# Designing an antibody against a 4Fe-4S binding protein

Our target is the 4Fe-4S binding protein from Methanobrevibacter sp.: MLQILVDEDKCTGCGECYEICPKAAKIWKVDRVAHILDLRYCHVCTLCAMECPEQCIKIIRPGQEG

Here is our starting antibody Fv, numbered sequentially along each chain, with H: and L: marking heavy and light residues and target residues left unprefixed: VH: QVQLVESGGGVVQPGGSLRLSCAASGFTSSDYYDHWVRQVPGKGLEWVAIIFWLSDYKYYADSVQGRFTISRDNSKKTLFLRMNSLRAEDTAVYYCAKHRRGPHGFNYWGQGTLVTVSS VL: DIQMTQSPSTLSASVGDRVTITCRASQGISNNLAWYQQKPGKAPKLLIYKASTLQSGVPSRFSGSGSGTEFTLTITSLQPEDFATYYCQQFTYLVTFGQGTKVEIK

Computed backbone of the complex, before any changes:
């Protein structure tokens, strides 16, 4: 199952994950930290994880949970 | 001057294991993503794995998931690829490569090390 | 899995020619595309990133264009040192390379 995990202790709420995501308005909400809304819209790219300056975003792709 | 140098390639039997190393020198910052990329002699390039330097998050190509492990030793500035359950199709030149944060291209490559998986 | 398809597979050209290589992605990748040059026995060398940004130290005769699914690499005046294999590479869905385009002197 696709998961996107945000380490809220490290997240600064900078919004880089929102800015880089092709489906930002459907997937992300950013206030003090980033929050996942609806992963059904996610195309399972890795841009948000690679753009995060704190590297606080981990993507678990389907079939790679363990 | 920045440099990446791979080592540890060689000939190994199918089902065997091998560990590759990539020594980095001359880099003044640590904000680079580390990758392994391979190339079957006479063929195209195939991405293998990435490790995030800060979080240690790792991602693998489907063809190697569960068999290969990327890791690093920051004190020695060395990247590793442990390869288990090797198959004939893993025969390739293995490069380490680096890029900065964001979707940049690989601006730094090593010279490659050859791994041959044959009976 | 995203597929990256280059055309042509092989291209013969003379010094001074304008050369164009195309790369097509099976899904939209915005401008997250890089171009590499590789000579036999050597590691690839980055030429272009973000579809059109020239890497430092790369001659200005190289240029890149495109976005979404269609991209081109252009060499405006082919030089003897440009005979090599060229690869495109997407960065949106992890990493995938195109199959390569070999540029040969005629």
């Amino acid at each position: 199952m696709l998961q996107i995990l945000v380490d809220e202790d490290k997240c600064t709420g900078c919004g880089e994950c929102y800015e880089i995501c092709p489906k930002a308005a459907k997937i992300w909400k950013v206030d003090r930290v980033a929050h996942i809304l609806d992963l059904r819209y996610c195309h399972v790219c890795t841009l948000c994880a690679m753009e995060c300056p704190e590297q606080c975003i981990k993507i678990i792709r389907p079939g790679q949970e363990g | 001057q920045v440099q990446l140098v791979e080592s540890g390639g060689g000939v190994v039997q199918p089902g065997g294991s091998l560990r590759l190393s990539c020594a980095a020198s001359g880099f003044t910052s640590s904000d680079y993503y580390d990758h392994w990329v391979r190339q079957v002699p006479g063929k195209g390039l195939e991405w293998v794995a990435i490790i995030f330097w800060l979080s240690d998050y790792k991602y693998y190509a489907d063809s190697v998931q569960g068999r290969f492990t990327i890791s690093r030793d920051n004190s020695k500035k060395t990247l590793f690829l442990r390869m288990n359950s090797l198959r004939a199709e893993d025969t390739a030149v293995y490069y380490c490569a680096k890029h900065r944060r964001g979707p940049h291209g690989f601006n730094y490559w090593g010279q490659g090390t050859l791994v041959t998986v044959s009976s | 899995d995203i597929q990256m398809t280059q055309s042509p597979s092989t291209l013969s050209a003379s010094v001074g020619d304008r050369v164009t290589i195309t790369c097509r992605a099976s899904q939209g990748i915005s401008n997250n595309l890089a171009w590499y040059q590789q000579k036999p026995g050597k590691a690839p060398k980055l030429l272009i990133y973000k579809a059109s940004t020239l890497q430092s130290g790369v001659p200005s005769r190289f240029s890149g264009s495109g976005s979404g699914t269609e991209f081109t690499l252009t060499i405006t005046s082919l030089q003897p040192e440009d005979f090599a294999t060229y690869y495109c590479q997407q960065f949106t869905y992890l990493v995938t390379f195109g199959q390569g385009t070999k540029v040969e002197i005629k």

Every structure and binding change we discuss is a computed prediction rather than a measurement.

## H:G102R/H:P103I

We begin in CDR-H3, where H:G102 only grazes M50 and E51, and H:P103 grazes L47 and E51. With both mutations, predicted binding improves over the start, so this becomes our parent sequence.

H:R102 forms a salt bridge with E16, H:I103 finds no steady partner, and H:H104 gains a hydrogen bond to E51. The H:D62–R61 and H:R101–E51 bridges disappear. Reaching another acidic residue plausibly helps, though we cannot separate the mutations.

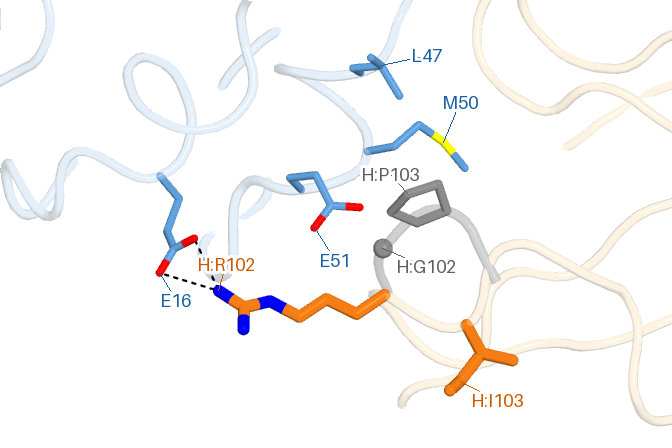
H:G102R/H:P103I, with old side chains gray, new ones orange, and target residues E16, L47, M50 and E51 blue. Throughout, dashed lines are the polar contacts of just the one model drawn; the text goes by what most predictions agree on, which may be fewer bonds.

## H:L54V/L:F91L

In CDR-H2, H:L54 lies against E54 and Q55, its backbone hydrogen-bonding to Q55. In CDR-L3, L:F91 rests on M50. The predicted consequence of shrinking both is weakened binding, and we keep the parent sequence.

H:V54 retains Q55 but loses E54, L:L91 still meets M50, and H:Y33 loses its bond to Q55. The fit may be looser, but either mutation could be responsible.

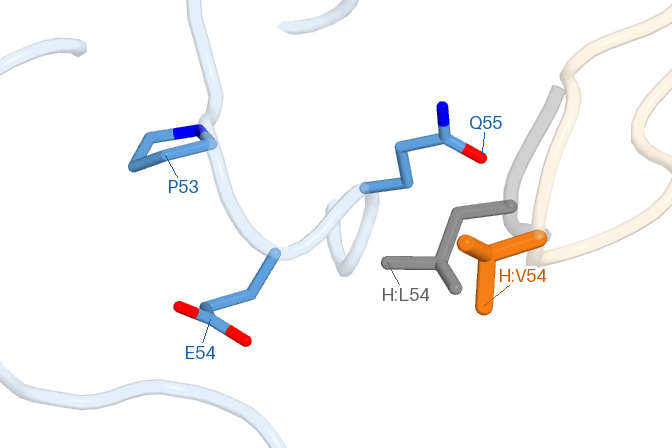
H:L54V beside target residues P53, E54 and Q55.

## H:F52G/H:Y59K/L:T92I

H:F52 covers A49, M50 and Q55, while H:Y59 touches I59 and bonds to its backbone. L:T92 contacts C45 and L47 and shares a backbone hydrogen bond with T46. In this variant, the modelled interaction is greatly weakened, so we set it aside.

No reliable bound arrangement emerges, leaving no new contacts to inspect. Removing two aromatic rings from CDR-H2 may cost too much packing.

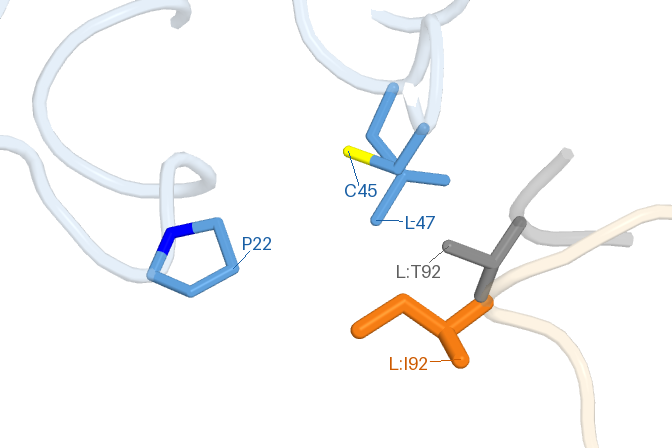
L:T92I with target residues P22, C45 and L47.

## H:Y57M/H:Y59E/L:T92Y

Now we replace H:Y57, which lies along I57 and K58, together with H:Y59 at I59 and L:T92 at C45, T46 and L47. The prediction is much weaker binding than the parent sequence, which stays.

Again, the antibody cannot be placed with confidence. Both tyrosines face a target strand, so lost packing there is one possible cause, and added bulk at L:92 another.

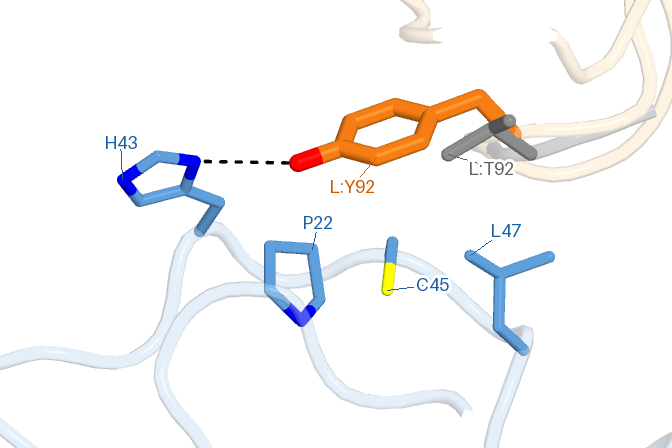
L:T92Y with target residues P22, H43, C45 and L47.

## H:R101F

Back in CDR-H3, H:R101 leans on E51 and P53 and hydrogen-bonds to the E51 backbone. The computed consequence of phenylalanine here is strengthened binding, and we carry it forward.

The ring lies across E51, C52 and P53. Elsewhere, H:D62 gains a bond to Q64 and L:Y93 leaves H43. This lone mutation suggests that a flat surface suits the patch better than a charged hydrogen-bond donor.

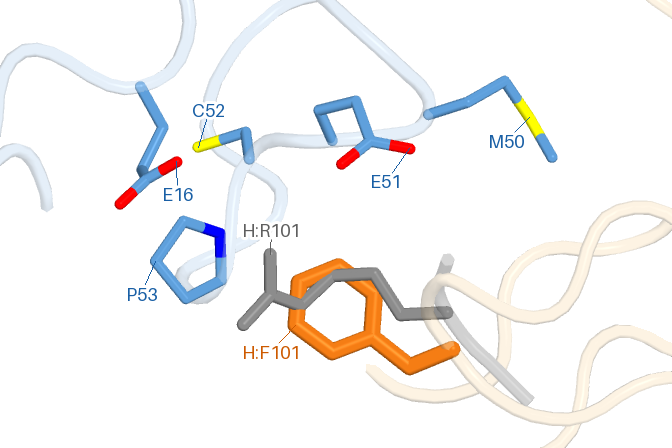
H:R101F with target residues E16, M50, E51, C52 and P53.

## H:L54F

What about a ring at H:54, where leucine meets E54 and Q55? In the H:L54F variant, the predicted interaction is weakened, so leucine stays.

Phenylalanine keeps the Q55 contacts but loses E54. Farther away, L:Y93 regains H43 and L:T92 loses its backbone bond to T46, suggesting that the bulkier residue shifts how the antibody sits.

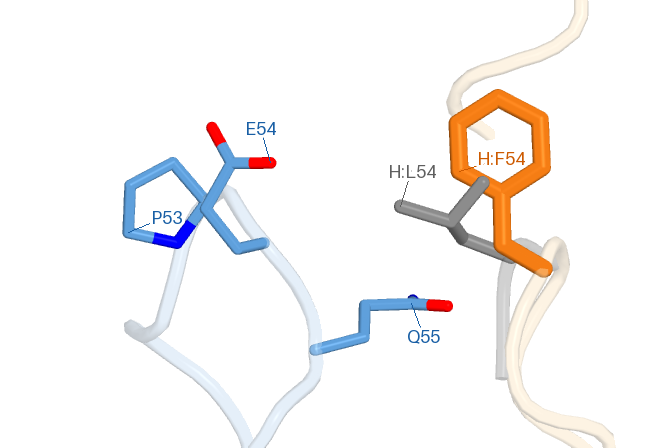
H:L54F beside target residues P53, E54 and Q55.

## L:L94Y

In CDR-L3, L:L94 sits against T46 and bonds to it through the backbone. With tyrosine, the call is weaker predicted binding, and the parent sequence stands.

L:Y94 reaches R61 and Q64 instead, hydrogen-bonding to Q64. In this loop sequence, those contacts apparently do not repay leaving T46.

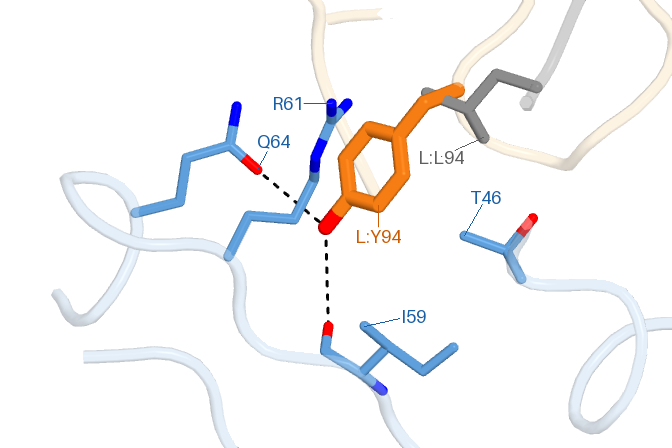
L:L94Y with target residues T46, I59, R61 and Q64.

## H:Y33F/L:Y93I/L:L94Y

The same mutation at T46 now has two companions. In CDR-H1, H:Y33 rests on M50 and bonds to its backbone and to Q55, while L:Y93 touches V44 and C45. The predicted consequence is strengthened binding, and all three enter the parent sequence.

H:F33 keeps only the M50 packing. L:I93 contacts T46 and M50, with a backbone bond to T46. L:Y94 touches T46 and bonds to R61, which also pairs with L:D1. Meanwhile, H:I50 leaves M50, and L:T92 leaves T46 and L47. Perhaps isoleucine lets the loop hold T46 while accommodating tyrosine, though no variant isolates it. Notice that a mutation unfavorable alone can belong to a favorable combination.

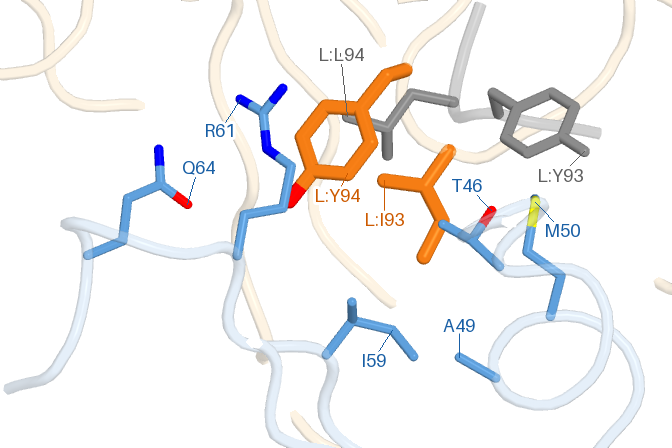
L:Y93I/L:L94Y near target residues T46, M50 and R61, with the old binder laid onto the new pose.

## H:L54I/L:T92S

These are conservative changes to H:L54, against E54 and Q55, and L:T92, now touching only C45. In this variant, the modelled interaction is roughly preserved, and we keep the parent sequence.

H:I54 holds Q55 but loses E54, L:S92 makes only glancing contacts, and H:W53 gains a backbone bond to Q55. So E54 packing seems dispensable here, or its loss is compensated.

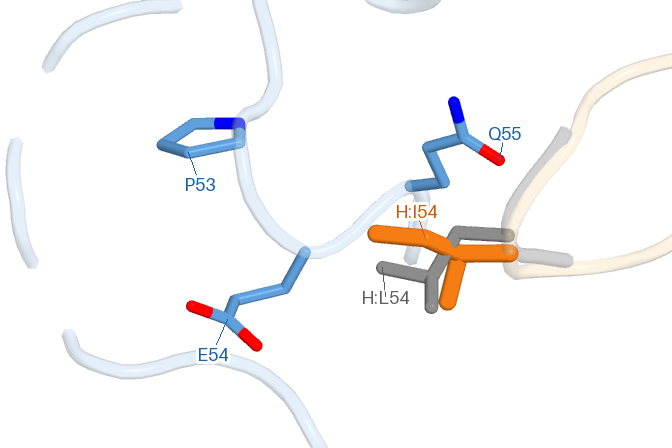
H:L54I beside target residues P53, E54 and Q55.

## H:F33L/H:F101I/L:F91R

Here we replace three rings: H:F33 and L:F91 on M50, and H:F101 across E51, C52 and P53. Predicted binding falls far below that of the parent sequence, which we retain.

H:L33 still meets M50, but H:I101 moves to Q55 and L:R91 hardly reaches the target. The CDR-H2 contacts with Q55 also rearrange. Uncovering P53 and placing a charge near hydrophobic L47 and M50 are both plausible costs.

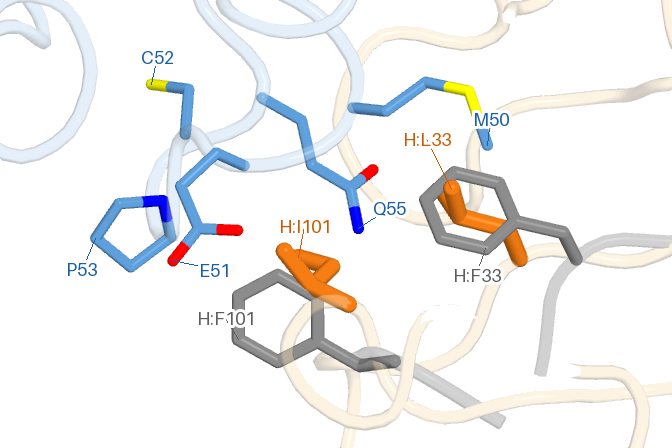
H:F33L/H:F101I with target residues M50, E51, C52, P53 and Q55.

## H:F52H/H:F101R/L:F91L

This design changes H:F52, currently against A49 and Q55, along with H:F101 on the P53 patch and L:F91 on M50. The expected consequence is greatly weakened binding, so nothing carries forward.

H:H52 bonds to Q55 but loses A49, H:R101 resumes its earlier contacts, and L:L91 only skims L47 and M50. The H:R102–E51 bridge and L:Y94–R61 bond also go. Undoing H:R101F probably contributes, given that mutation's effect alone.

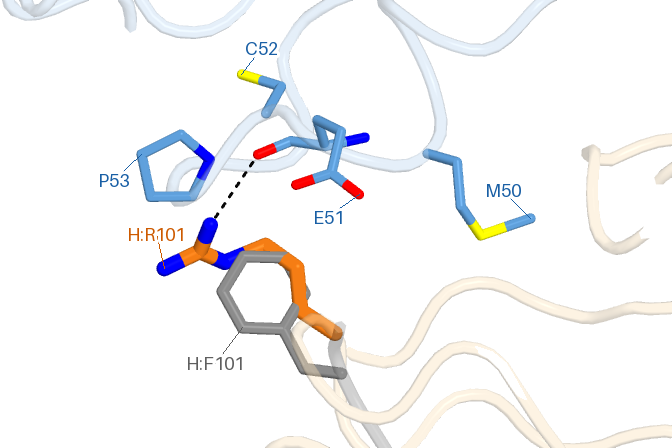
H:F101R with target residues M50, E51, C52 and P53.

## H:F52H/H:R102G/L:I93Y

We now pair that histidine mutation with two reversions, at H:R102, which bridges E16 and E51, and L:I93, which holds T46 and M50. In this variant, the predicted interaction is greatly weakened, and the parent sequence stays.

The complex is too uncertain for us to read contacts. Disturbing three binding loops together may remove too much support.

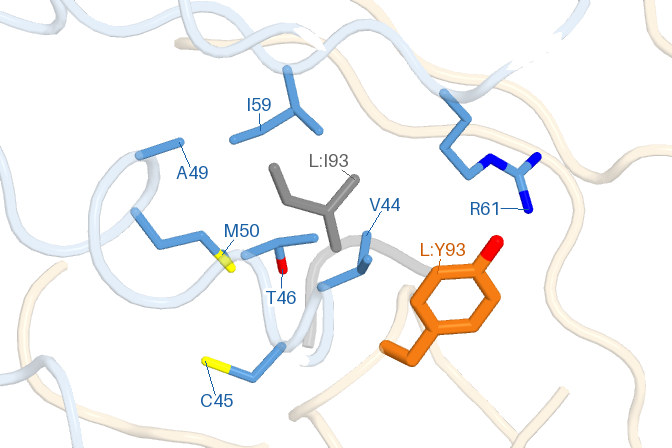
L:I93Y near target residues V44, C45, T46 and M50, with the variant laid onto the parent sequence's pose.

## H:I50Y/H:F52D/H:Y57N

All three positions are in CDR-H2: H:I50 brushes M50, H:F52 covers A49 and Q55, and H:Y57 covers I57 and K58. The call is much weaker predicted binding, so we discard the design.

H:Y50 and H:D52 scarcely engage, and H:N57 keeps only K58. H:F33 slides from M50 to Q55, while H:L54 and H:S55 lose their backbone bonds to Q55. H:Q65 gains a bond to Q64, but trading rings for small polar groups likely unsettles the loop.

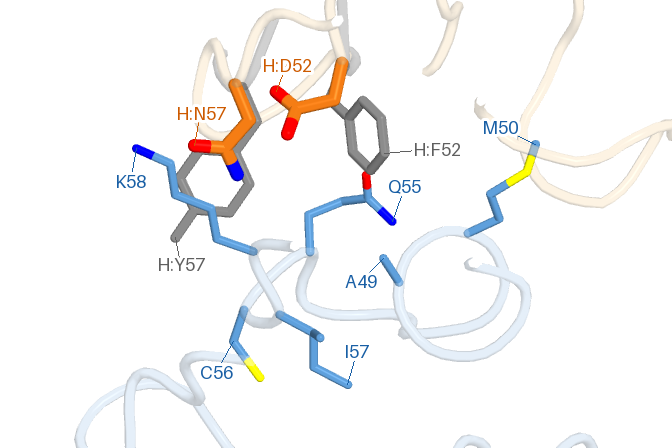
H:F52D/H:Y57N with target residues A49, M50, Q55, I57 and K58.

## H:Y57L/L:N32S/L:F91Q

Again we change H:Y57 on I57 and K58, now with L:F91 on M50 and CDR-L1 residue L:N32, which grazes L47. The computed consequence is strengthened binding, and we adopt all three.

H:L57 keeps K58, while L:S32 and L:Q91 touch the target only lightly. H:I50 regains M50 and L:T92 regains L47, though H:F52 loses A49. The mutated residues' own contacts do not explain the gain; smaller side chains may let their neighbors settle closer.

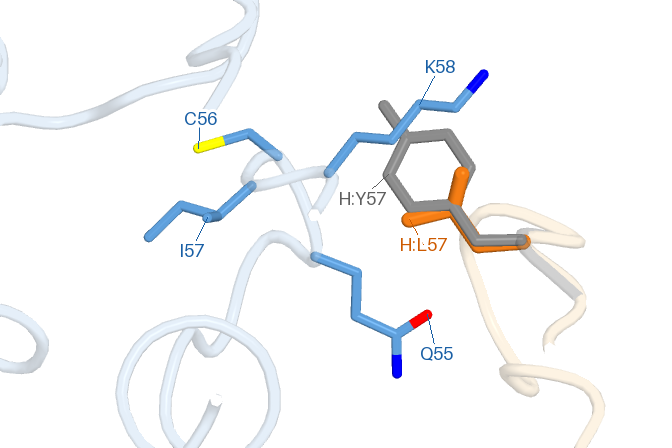
H:Y57L with target residues Q55, C56, I57 and K58.

## H:F33Y/H:L57A/L:I93V

We restore the hydroxyl at H:F33, on M50, and trim both H:L57, on K58, and L:I93, on T46 and M50. In this variant, the modelled interaction is greatly weakened, so the parent sequence stands.

H:Y33 recovers its hydrogen bonds and L:V93 keeps isoleucine's contacts, but H:A57 has no stable partner and H:S55 loses a bond to Q55. Lost K58 packing is a plausible cause, though not an isolated one.

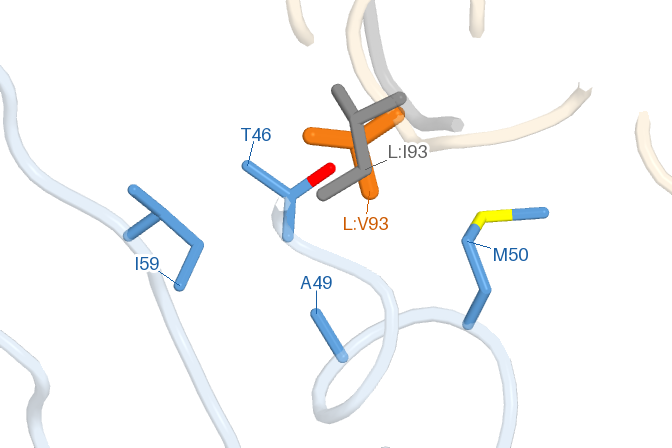
L:I93V with target residues T46, A49, M50 and I59.

## What the predictions favor

Our best design combines H:Y33F/H:Y57L/H:R101F/H:G102R/H:P103I with L:N32S/L:F91Q/L:Y93I/L:L94Y. Its interface is confidently modelled, and it is predicted to bind far better than the start.

Here is its sequence: VH: QVQLVESGGGVVQPGGSLRLSCAASGFTSSDYFDHWVRQVPGKGLEWVAIIFWLSDLKYYADSVQGRFTISRDNSKKTLFLRMNSLRAEDTAVYYCAKHRFRIHGFNYWGQGTLVTVSS VL: DIQMTQSPSTLSASVGDRVTITCRASQGISNSLAWYQQKPGKAPKLLIYKASTLQSGVPSRFSGSGSGTEFTLTITSLQPEDFATYYCQQQTIYVTFGQGTKVEIK

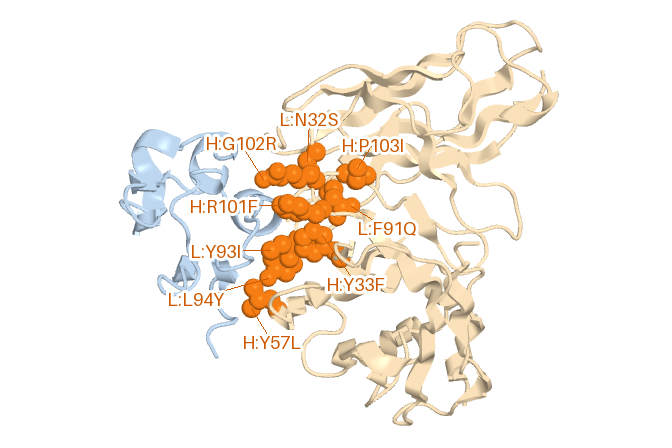
The whole final complex, with the target pale blue, the binder pale orange and side chains that differ from the start as orange spheres.

The predictions favor hydrophobic cover for M50 from H:F33, H:I50, H:F52 and L:I93, with H:W53, H:L54 and H:S55 holding Q55. The clearest single preference is phenylalanine over arginine at H:101, across E51, C52 and P53. Beside it, H:R102 supplies positive charge for E16 and E51. Along the target strand, leucine at H:57 suffices to reach K58, and H:Y59 holds I59. Tyrosine at L:94 spans T46 and R61, but is favored only in combination.

They argue against phenylalanine at H:54 and, with less certainty because other mutations came along, against alanine at H:57 or replacing the rings of H:F52, H:Y59 and H:F101. Overall, they favor fitted nonpolar side chains supported by complementary charge, and an added hydrogen bond is no guarantee of better predicted binding.